# Side-chain swaps in an antibody Fv modelled against a YCII-related domain

An arginine projects from a helix of the target, a YCII-related domain-containing protein from Alphaproteobacteria, with a second arginine one turn along. The site also spans a neighbouring helix and adjoining strands. Nothing here is measured at the bench: all structures and effects on binding are computed.

Target: MALLVSVTRVSHIPVGPELEEFHAAHKELFGDAAGKLIFLRDPNDANQAAVVGEVHDLEKMRAISRTPEGDAMMRKFGFVEQLSYFLEDD

Starting Fv: VH: EVQLVQSGAEVKKPGESLKISCKGSGYSLEFVVIGWVRQMPGKGLEWMGMINLESSDTRYSPSFQGQVTISADKSITTAYLQWSSLKASDTAMYYCARSYLIDSEDNKEPWGQGTLVTVSS VL: DIVMTQTPLSSPVTLGQPASISCRSSQSLLMFDGGNELSWLQQRPGQPPRLLIYKASERASGVPDRFSGSGAGTDFTLKISRVEAEDVGVYYCMQAAHWPYTFGGGTKVEIK

This is the structural model for those sequences.
């Protein structure tokens, strides 16, 4: 298990009921490959966020994110462009 | 061992329907994503859409959204590309390709042999 | 959509000499596993495309070591260290980082 921090351009950050919908979709799609995600907003840029979570199976998480349903979920919930990644060292 | 075998060449008239197939073998269905790629005569390659064989979830490239239907029958590991009404501009070679997004099989990403579709009066 | 700009359009090469093909993407192809989702395909005359390089620099199984890929982010290069007659064809870069996946316009490699 390793911590991942992802800095991304976003169209929006899900809040309230939409955030609950995101967590349900993420859990259904990624299962045990990834832990629950935390969104951190950039207080100086509404179109930038950090996403933090545990990675349990990096290869599987990557594969799922690039399926039709994985890509659709990410775009629905605001993902636009990946800027950088930070992965906890082994 | 991983193979994609496409249905044979088709000669059609404008307005006719068509469904072509891409049958896979030699791999697990987990995370198998099959995409369709068009190559117009003398032109480059363009992705049309993709389908997860397990879930049947699909995505289309914007220029193909509403123009074709992509479907699958996972019981026979087959993806389909389908037109309800062909146009002469649909004349092209159509390839299917397995995504190597899932690296649980060998590192080959097979392409089908191609299906030539000719649409003319 | 991510635009893939490929140069040159045509690369006539003397047998045994190197060839170099450039591909530039309109946005980063970096994924969260640290890999760049950039592939190079070869299409020989009359044949379907064939994967040569994936993740920017990894050779696919059965691909000769005279083919090498490099680059990261938005700038990528395919090199053929010594072109052989069987290398004639069209080479495409392809991104698979974000749907819709897109191809470069192709580079025709031919023997002069």
């Amino acid at each position: 298990m390793a911590l991942l921090v992802s800095v991304t351009r976003v169209s929006h950050i899900p809040v309230g009921p939409e955030l609950e919908e995101f967590h349900a979709a993420h859990k259904e799609l990624f299962g045990d490959a990834a832990g629950k995600l935390i969104f951190l907003r950039d207080p100086n840029d509404a179109n930038q966020a950090a996403v933090v979570g545990e990675v349990h199976d990096l290869e599987k998480m990557r594969a799922i994110s690039r399926t039709p349903e994985g890509d659709a979920m990410m775009r629905k919930f605001g993902f636009v462009e990946q800027l950088s990644y930070f992965l906890e060292d082994d | 061992e991983v193979q994609l075998v496409q249905s044979g060449a088709e000669v059609k008239k404008p307005g006719e329907s068509l469904k072509i197939s891409c049958k896979g073998s030699g791999y697990s269905l987990e995370f198998v994503v099959i995409g369709w790629v068009r190559q117009m005569p003398g032109k480059g390659l363009e992705w049309m859409g993709m389908i997860n064989l397990e879930s049947s979830d699909t995505r289309y490239s914007p220029s193909f959204q509403g123009q074709v239907t992509i479907s699958a029958d996972k019981s026979i590991t087959t993806a389909y590309l389908q037109w309800s009404s062909l146009k002469a501009s649909d004349t092209a070679m159509y390839y299917c390709a397995r995504s190597y997004l899932i690296d649980s099989e060998d590192n080959k990403e097979p392409w089908g042999q191609g299906t030539l579709v000719t649409v003319s009066s | 959509d991510i635009v893939m700009t490929q140069t040159p359009l045509s690369s006539p090469v003397t047998l045994g000499q190197p060839a170099s093909i450039s591909c530039r993407s309109s946005q980063s192809l970096l994924m969260f596993d640290g890999g760049n989702e950039l592939s190079w395909l070869q299409q020989r005359p009359g044949q379907p495309p064939r994967l040569l390089i994936y993740k920017a620099s990894e050779r696919a199984s059965g691909v000769p070591d005279r083919f090498s890929g490099s680059g990261a982010g938005t700038d990528f290069t395919l090199k053929i260290s010594r072109v052989e007659a069987e290398d004639v064809g069209v080479y495409y870069c392809m991104q698979a980082a974000h749907w819709p996946y897109t191809f470069g316009g192709g580079t025709k490699v031919e023997i002069k």

Binder residues carry the prefix VH or VL, and all others belong to the target. Numbering is sequential along each chain and follows no antibody scheme. Each step modifies the best design so far, called the reference, and is compared with it.

Step 1. If VH Met50 to Trp and VL Glu37 to Ala are introduced, predicted binding is severely impaired. In the reference, VH Met50 rests on Pro68, and VL Glu37 forms salt bridges with Arg62 and Arg66. The variant cannot be placed reliably, so crowding and lost charge pairing are only possible explanations.

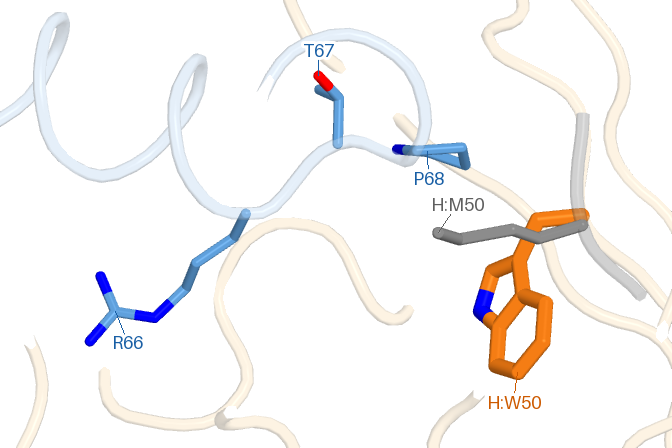
VH Met50 to Trp near Arg66, Thr67 and Pro68, with the old side chain gray, the new one orange and target residues blue. Throughout, dashed lines are the polar contacts of just the one model drawn; only those that persist from model to model count as bonds in the text.

Step 2. The predicted affinity conferred by VL Leu30 to Ile and VL Gly35 to Thr exceeds that of the reference, and both are carried forward. VL Ile30 keeps a faint contact with Gln82 but leaves Tyr85, while VL Thr35 grazes Arg62 where glycine has no steady partner. Elsewhere, VH Leu101 settles against Ala63 and Thr67, so the benefit may be indirect.

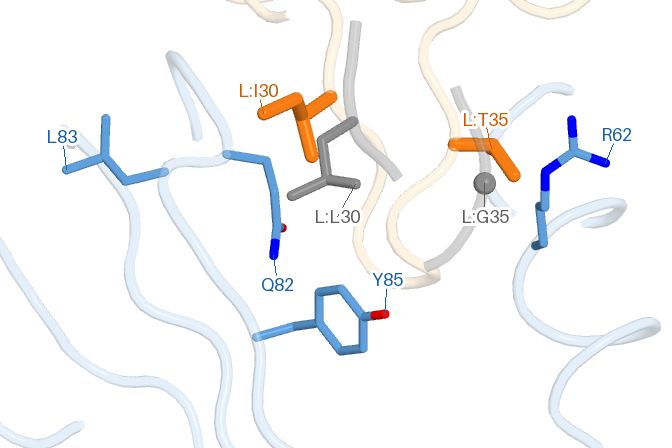
VL Leu30 to Ile and VL Gly35 to Thr, with Arg62, Gln82, Leu83 and Tyr85.

Step 3. VH Leu101 to Gln with VL Met31 to Thr: a predicted regression from the reference. VH Leu101 lies against Ala63, Arg66 and Thr67, and VL Met31 against Arg66. Their polar replacements only brush the target, suggesting a loss of useful nonpolar contact.

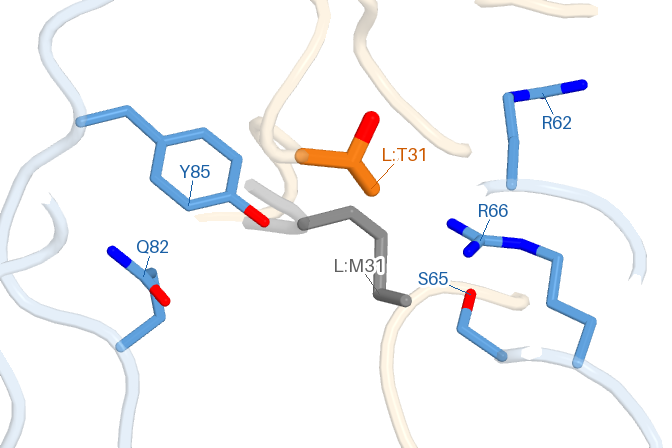
VL Met31 to Thr, with Arg62, Ser65, Arg66, Gln82 and Tyr85.

Step 4. If VH Ser55 to Ile is introduced, modelled binding deteriorates sharply. The serine hydrogen-bonds to Glu69, which the bulkier isoleucine side chain cannot do. That loss is a plausible cause, although the variant yields no dependable structure.

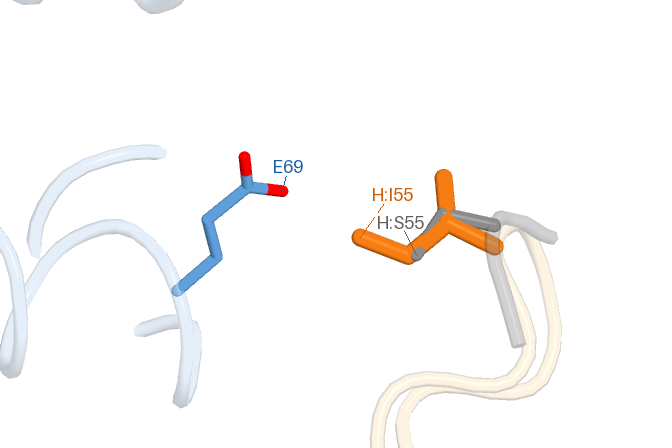
VH Ser55 to Ile beside Glu69.

Step 5. The expected affinity with VH Asp57 to Asn and VL Asp33 to Ile roughly equals that of the reference, which is retained. VH Asn57 stays against Glu69 without the like charge. VL Ile33 trades a salt bridge to Arg62 for wider packing that takes in Leu4, Met61 and Tyr85, while VL Glu37 also loses its bridge to Arg62. Gains and losses may cancel.

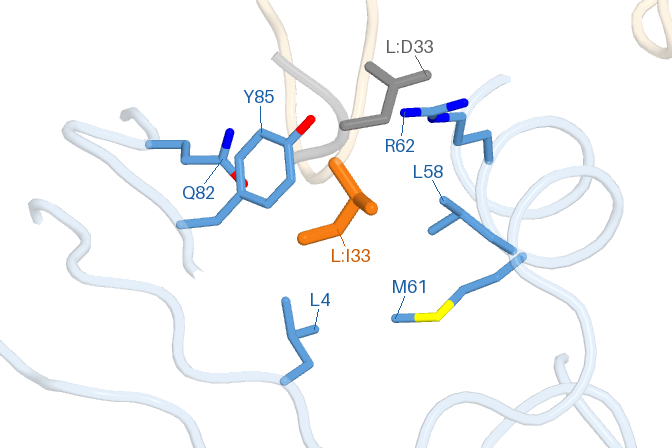
VL Asp33 to Ile, with Leu4, Leu58, Met61, Arg62, Gln82 and Tyr85.

Step 6. VH Arg59 to Gln with VH Leu101 to Arg: a decline in computed binding. VH Gln59 replaces the salt bridge to Asp71 with a hydrogen bond, and VH Arg101 keeps none of the leucine's packing. Either change could account for the decline.

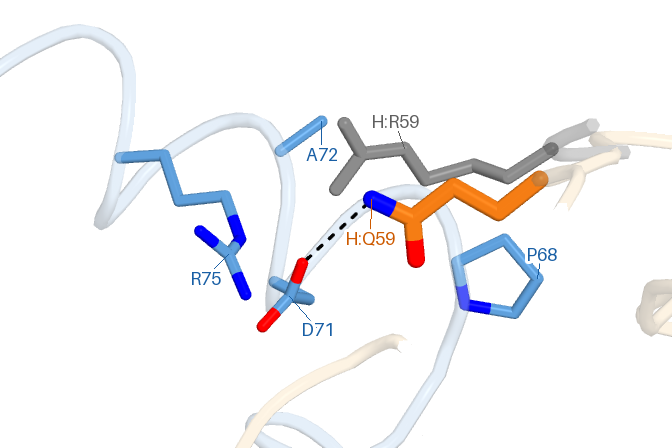
VH Arg59 to Gln, with Pro68, Asp71, Ala72 and Arg75.

Step 7. If VH Asp103 to Asn and VL Glu37 to Asp are introduced, binding is predicted to weaken. VH residue 103 loses its backbone hydrogen bond to Glu59. VL Asp37 keeps both salt bridges but no longer lies along Arg66, and VH Leu101 loses its packing too.

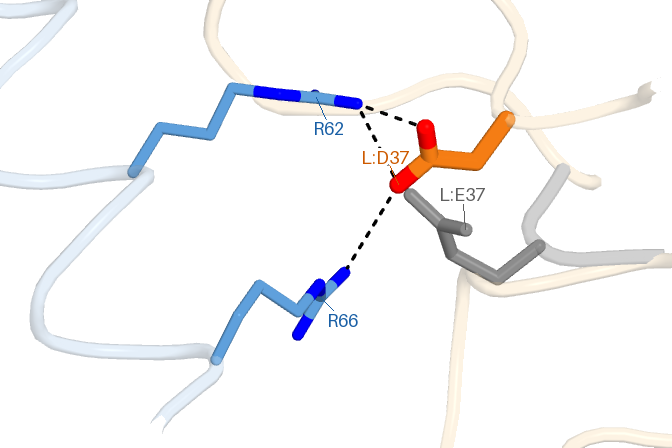
VL Glu37 to Asp, with Arg62 and Arg66.

Step 8. The modelled affinity conferred by VL His98 to Gln far exceeds that of the reference, and the swap is kept. Both side chains rest on Arg75, but glutamine adds a hydrogen bond to the backbone of Val80, as does VL Gln27. The flexible amide appears well suited to fastening the loop to this strand.

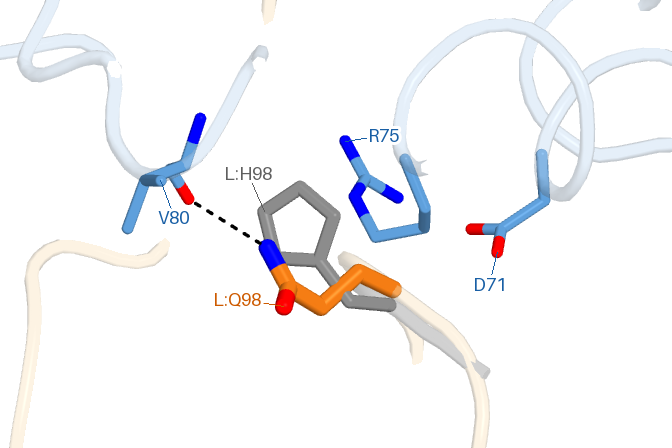
VL His98 to Gln, with Asp71, Arg75 and Val80.

Step 9. VH Arg59 to Val with VL Gly34 to Met: a large predicted regression. Valine still touches Pro68 but gives up Ala72 and the salt bridge to Asp71. Methionine finds no stable partner where glycine skims Tyr85, and VL Gln27 and VL Ser28 lose hydrogen bonds to the strand. Both swaps may contribute.

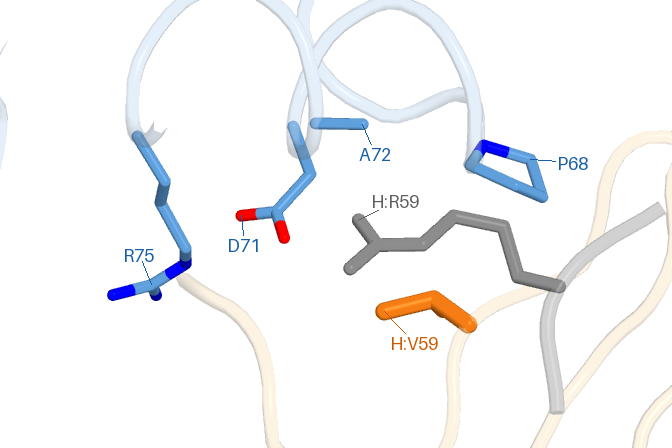
VH Arg59 to Val, with Pro68, Asp71, Ala72 and Arg75.

Step 10. If VH Tyr100 to Arg is introduced, predicted binding is essentially unchanged, and the reference stands. Neither side chain engages the target consistently, which probably explains the tolerance.

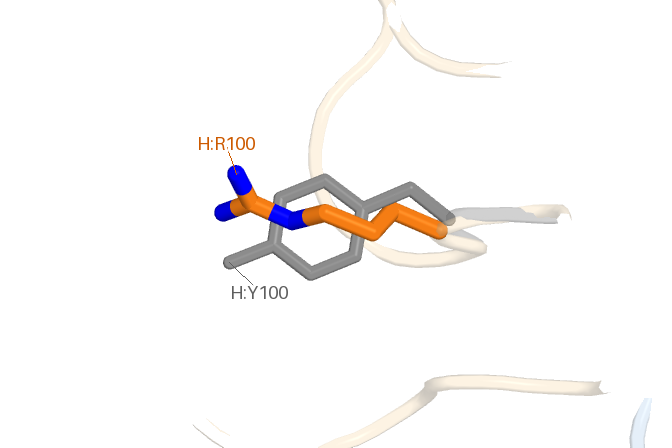
VH Tyr100 to Arg, with no target residue near enough to draw.

Step 11. The computed affinity with VL Glu37 to Asn and VL Ala96 to Glu trails far behind that of the reference. Neutral VL Asn37 offers a hydrogen bond to Arg62 in place of salt bridges to both arginines. VL residue 96 keeps its backbone bond to Arg66. Lost charge pairing is a likely cause, though the swaps are not separated.

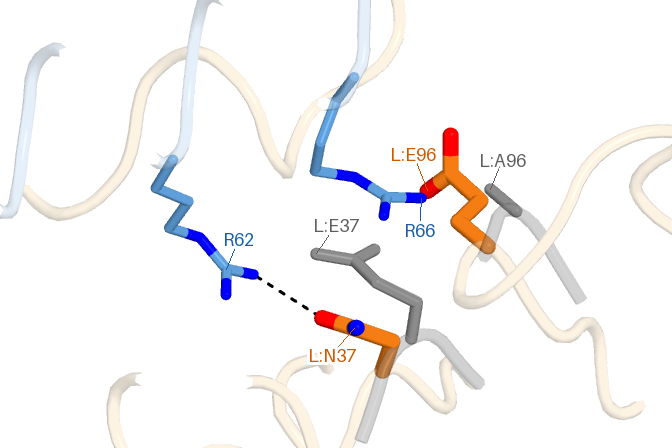
VL Glu37 to Asn and VL Ala96 to Glu, with Arg62 and Arg66.

Step 12. VL Gln98 to Asn: a steep fall in expected binding. Asparagine hydrogen-bonds to Arg75 instead of the Val80 backbone, and VL Trp99 loses its backbone bond to Asp71. One methylene shorter, the same amide apparently cannot reach the strand.

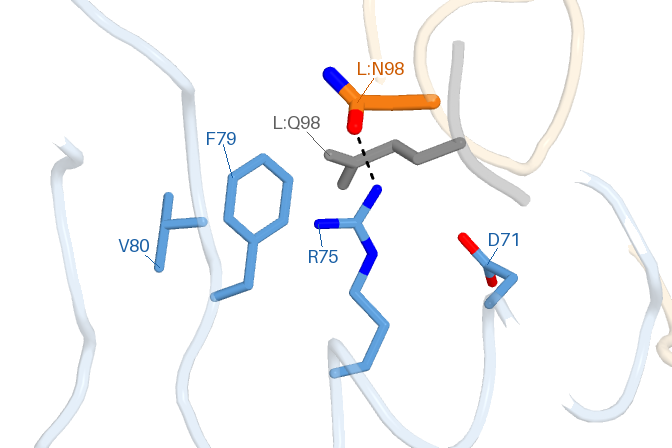
VL Gln98 to Asn, with Asp71, Arg75, Phe79 and Val80.

Step 13. If VL Thr35 to Glu and VL Glu37 to Trp are introduced, modelled binding is greatly impaired. VL Thr35 hydrogen-bonds to Arg62 in the current reference, whereas VL Glu35 makes no lasting contact. Tryptophan lies against both arginines without pairing their charges, and the relocated acid does not seem to compensate.

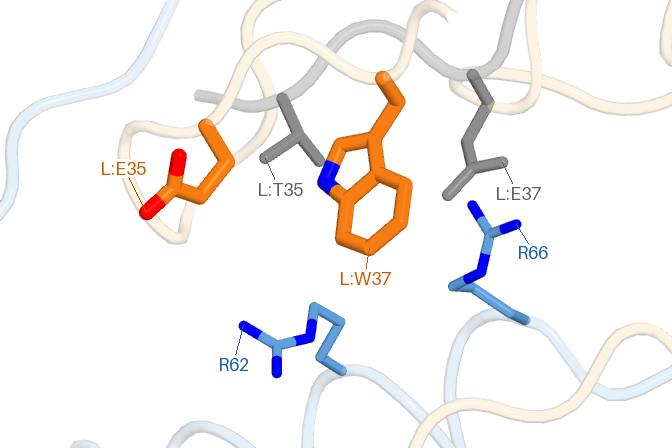
VL Thr35 to Glu and VL Glu37 to Trp, with Arg62 and Arg66.

Step 14. The predicted affinity conferred by VH Asp57 to Val and VL Gln98 to His falls far short of the reference. Valine stays against Glu69, while histidine exchanges Arg75 and the Val80 hydrogen bond for contact with Phe79. Because this reverses step 8, histidine is the likelier cause.

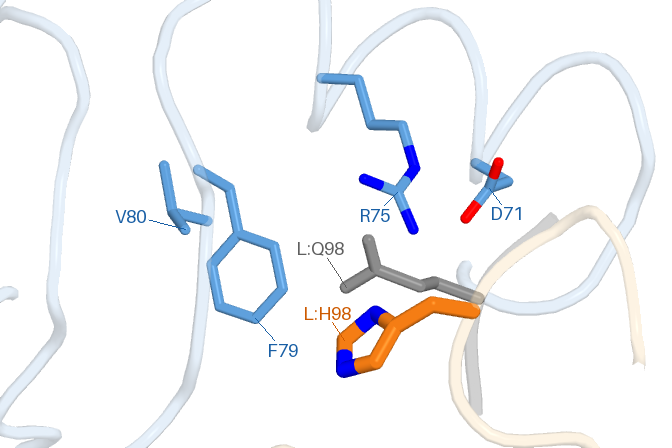
VL Gln98 to His, with Asp71, Arg75, Phe79 and Val80.

Step 15. VL Asp33 to Lys: a major regression in computed binding. The aspartate touches Leu58 and pairs with Arg62, whereas the lysine variant has no trustworthy placement. Since isoleucine is tolerated in the paired swap of step 5, repulsion from Arg62 may matter more than the missing salt bridge.

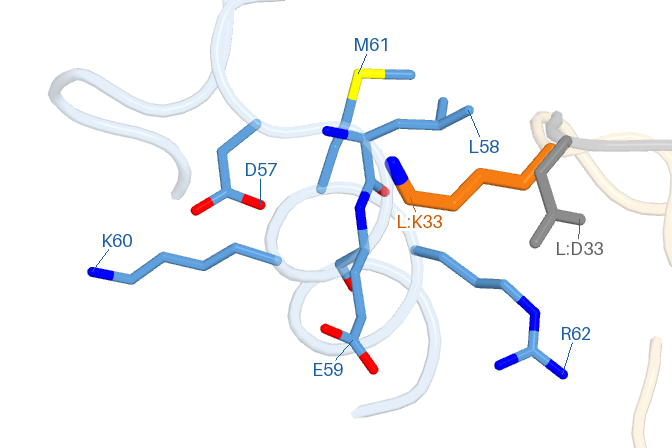
VL Asp33 to Lys, laid onto the reference pose, with target residues Asp57 through Arg62.

Step 16. If VL Glu37 to Asp is introduced alone, predicted binding suffers heavily. As in step 7, both salt bridges survive, but the acid's packing on Arg66 disappears, as does that of VH Leu101 on Ala63, Arg66 and Thr67. Side-chain length therefore seems to matter alongside charge.

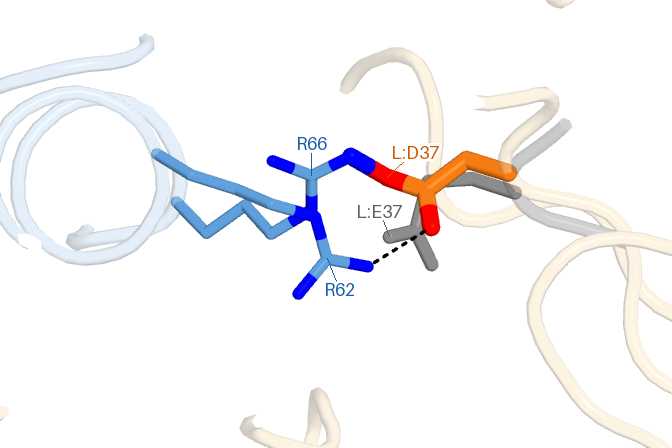
VL Glu37 to Asp beside Arg62 and Arg66.

Step 17. The expected affinity with VH Asp57 to Val and VL Ile30 to Leu surpasses that of the reference, and both are adopted. Valine keeps the contact with Glu69 and removes a like charge. The restored leucine gives up a backbone hydrogen bond to Gln82 but extends its packing from Tyr85 to Gln82 and Ser84. Either swap could supply the gain.

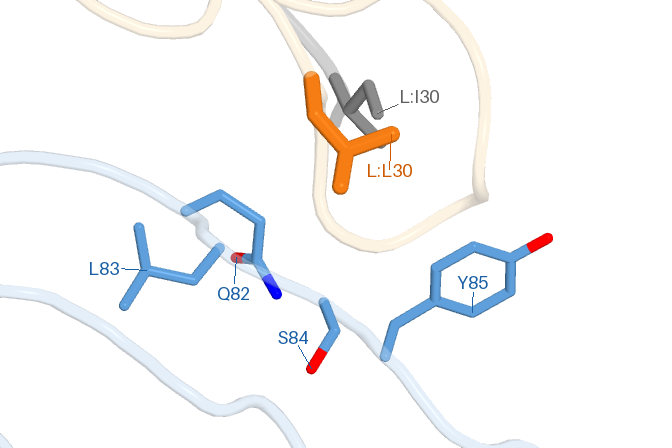
VL Ile30 to Leu, with Gln82, Leu83, Ser84 and Tyr85.

Step 18. VH Asp103 to Tyr with VL Thr35 to Gln: a predicted setback. Neither new side chain holds a target contact, so a light touch on Glu59 and the hydrogen bond to Arg62 are lost. VH Leu101 also leaves Ala63 and Thr67, which may add to the cost.

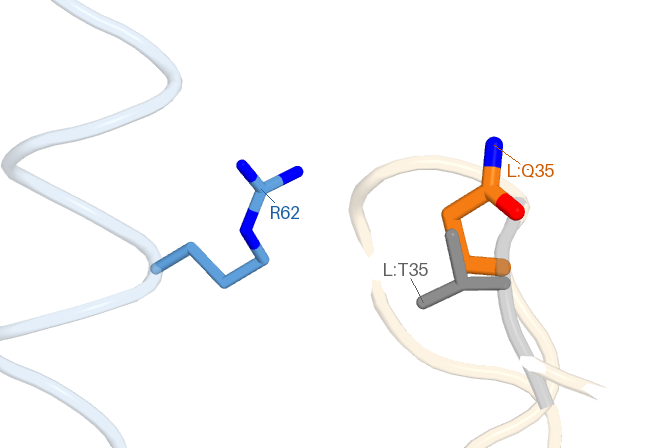
VL Thr35 to Gln beside Arg62.

The best design overall comes from step 17 and is predicted to bind far better than the start. Its net swaps are VH Asp57 to Val, VL Gly35 to Thr and VL His98 to Gln.

Final Fv: VH: EVQLVQSGAEVKKPGESLKISCKGSGYSLEFVVIGWVRQMPGKGLEWMGMINLESSVTRYSPSFQGQVTISADKSITTAYLQWSSLKASDTAMYYCARSYLIDSEDNKEPWGQGTLVTVSS VL: DIVMTQTPLSSPVTLGQPASISCRSSQSLLMFDGTNELSWLQQRPGQPPRLLIYKASERASGVPDRFSGSGAGTDFTLKISRVEAEDVGVYYCMQAAQWPYTFGGGTKVEIK

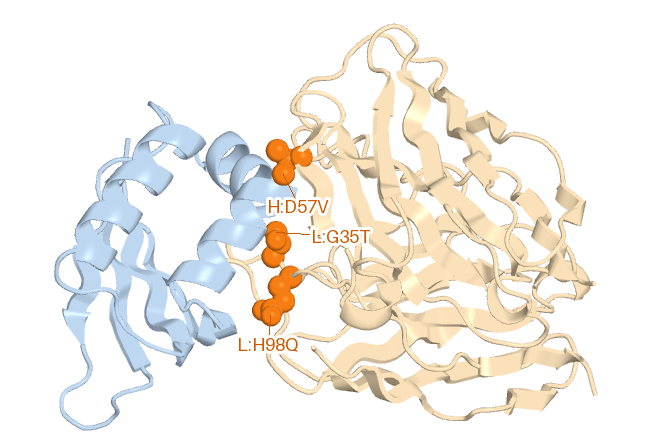
The final complex, with the target pale blue, the binder pale orange and side chains that differ from the start as orange spheres.

Around Arg62 and Arg66, the predictions favor an acid long enough both to pair and to pack, namely glutamate at VL 37, accompanied by VL Asp33 and VL Thr35. Along the strand, they favor glutamine at VL 98, which reaches the Val80 backbone and gives the only gain traced to a single swap. On the neighbouring helix, they favor a small hydrogen-bond donor at VH 55 for Glu69 and, on the evidence of paired swaps, arginine at VH 59 for Asp71 and perhaps a neutral residue at VH 57.

Nonpolar contact comes from VH Leu101, VH Met50, VL Leu30 and VL Met31, and from the unvaried VH Phe31, VH Ile102 and VL Phe32. The predictions argue against a positive charge at VL 33, a bulky nonpolar residue at VH 55, histidine at VL 98 and, less directly, polar residues at VH 101 or neutral ones at VL 37. They also disfavor shortening VL Glu37 or VL Gln98, even when the functional group is preserved.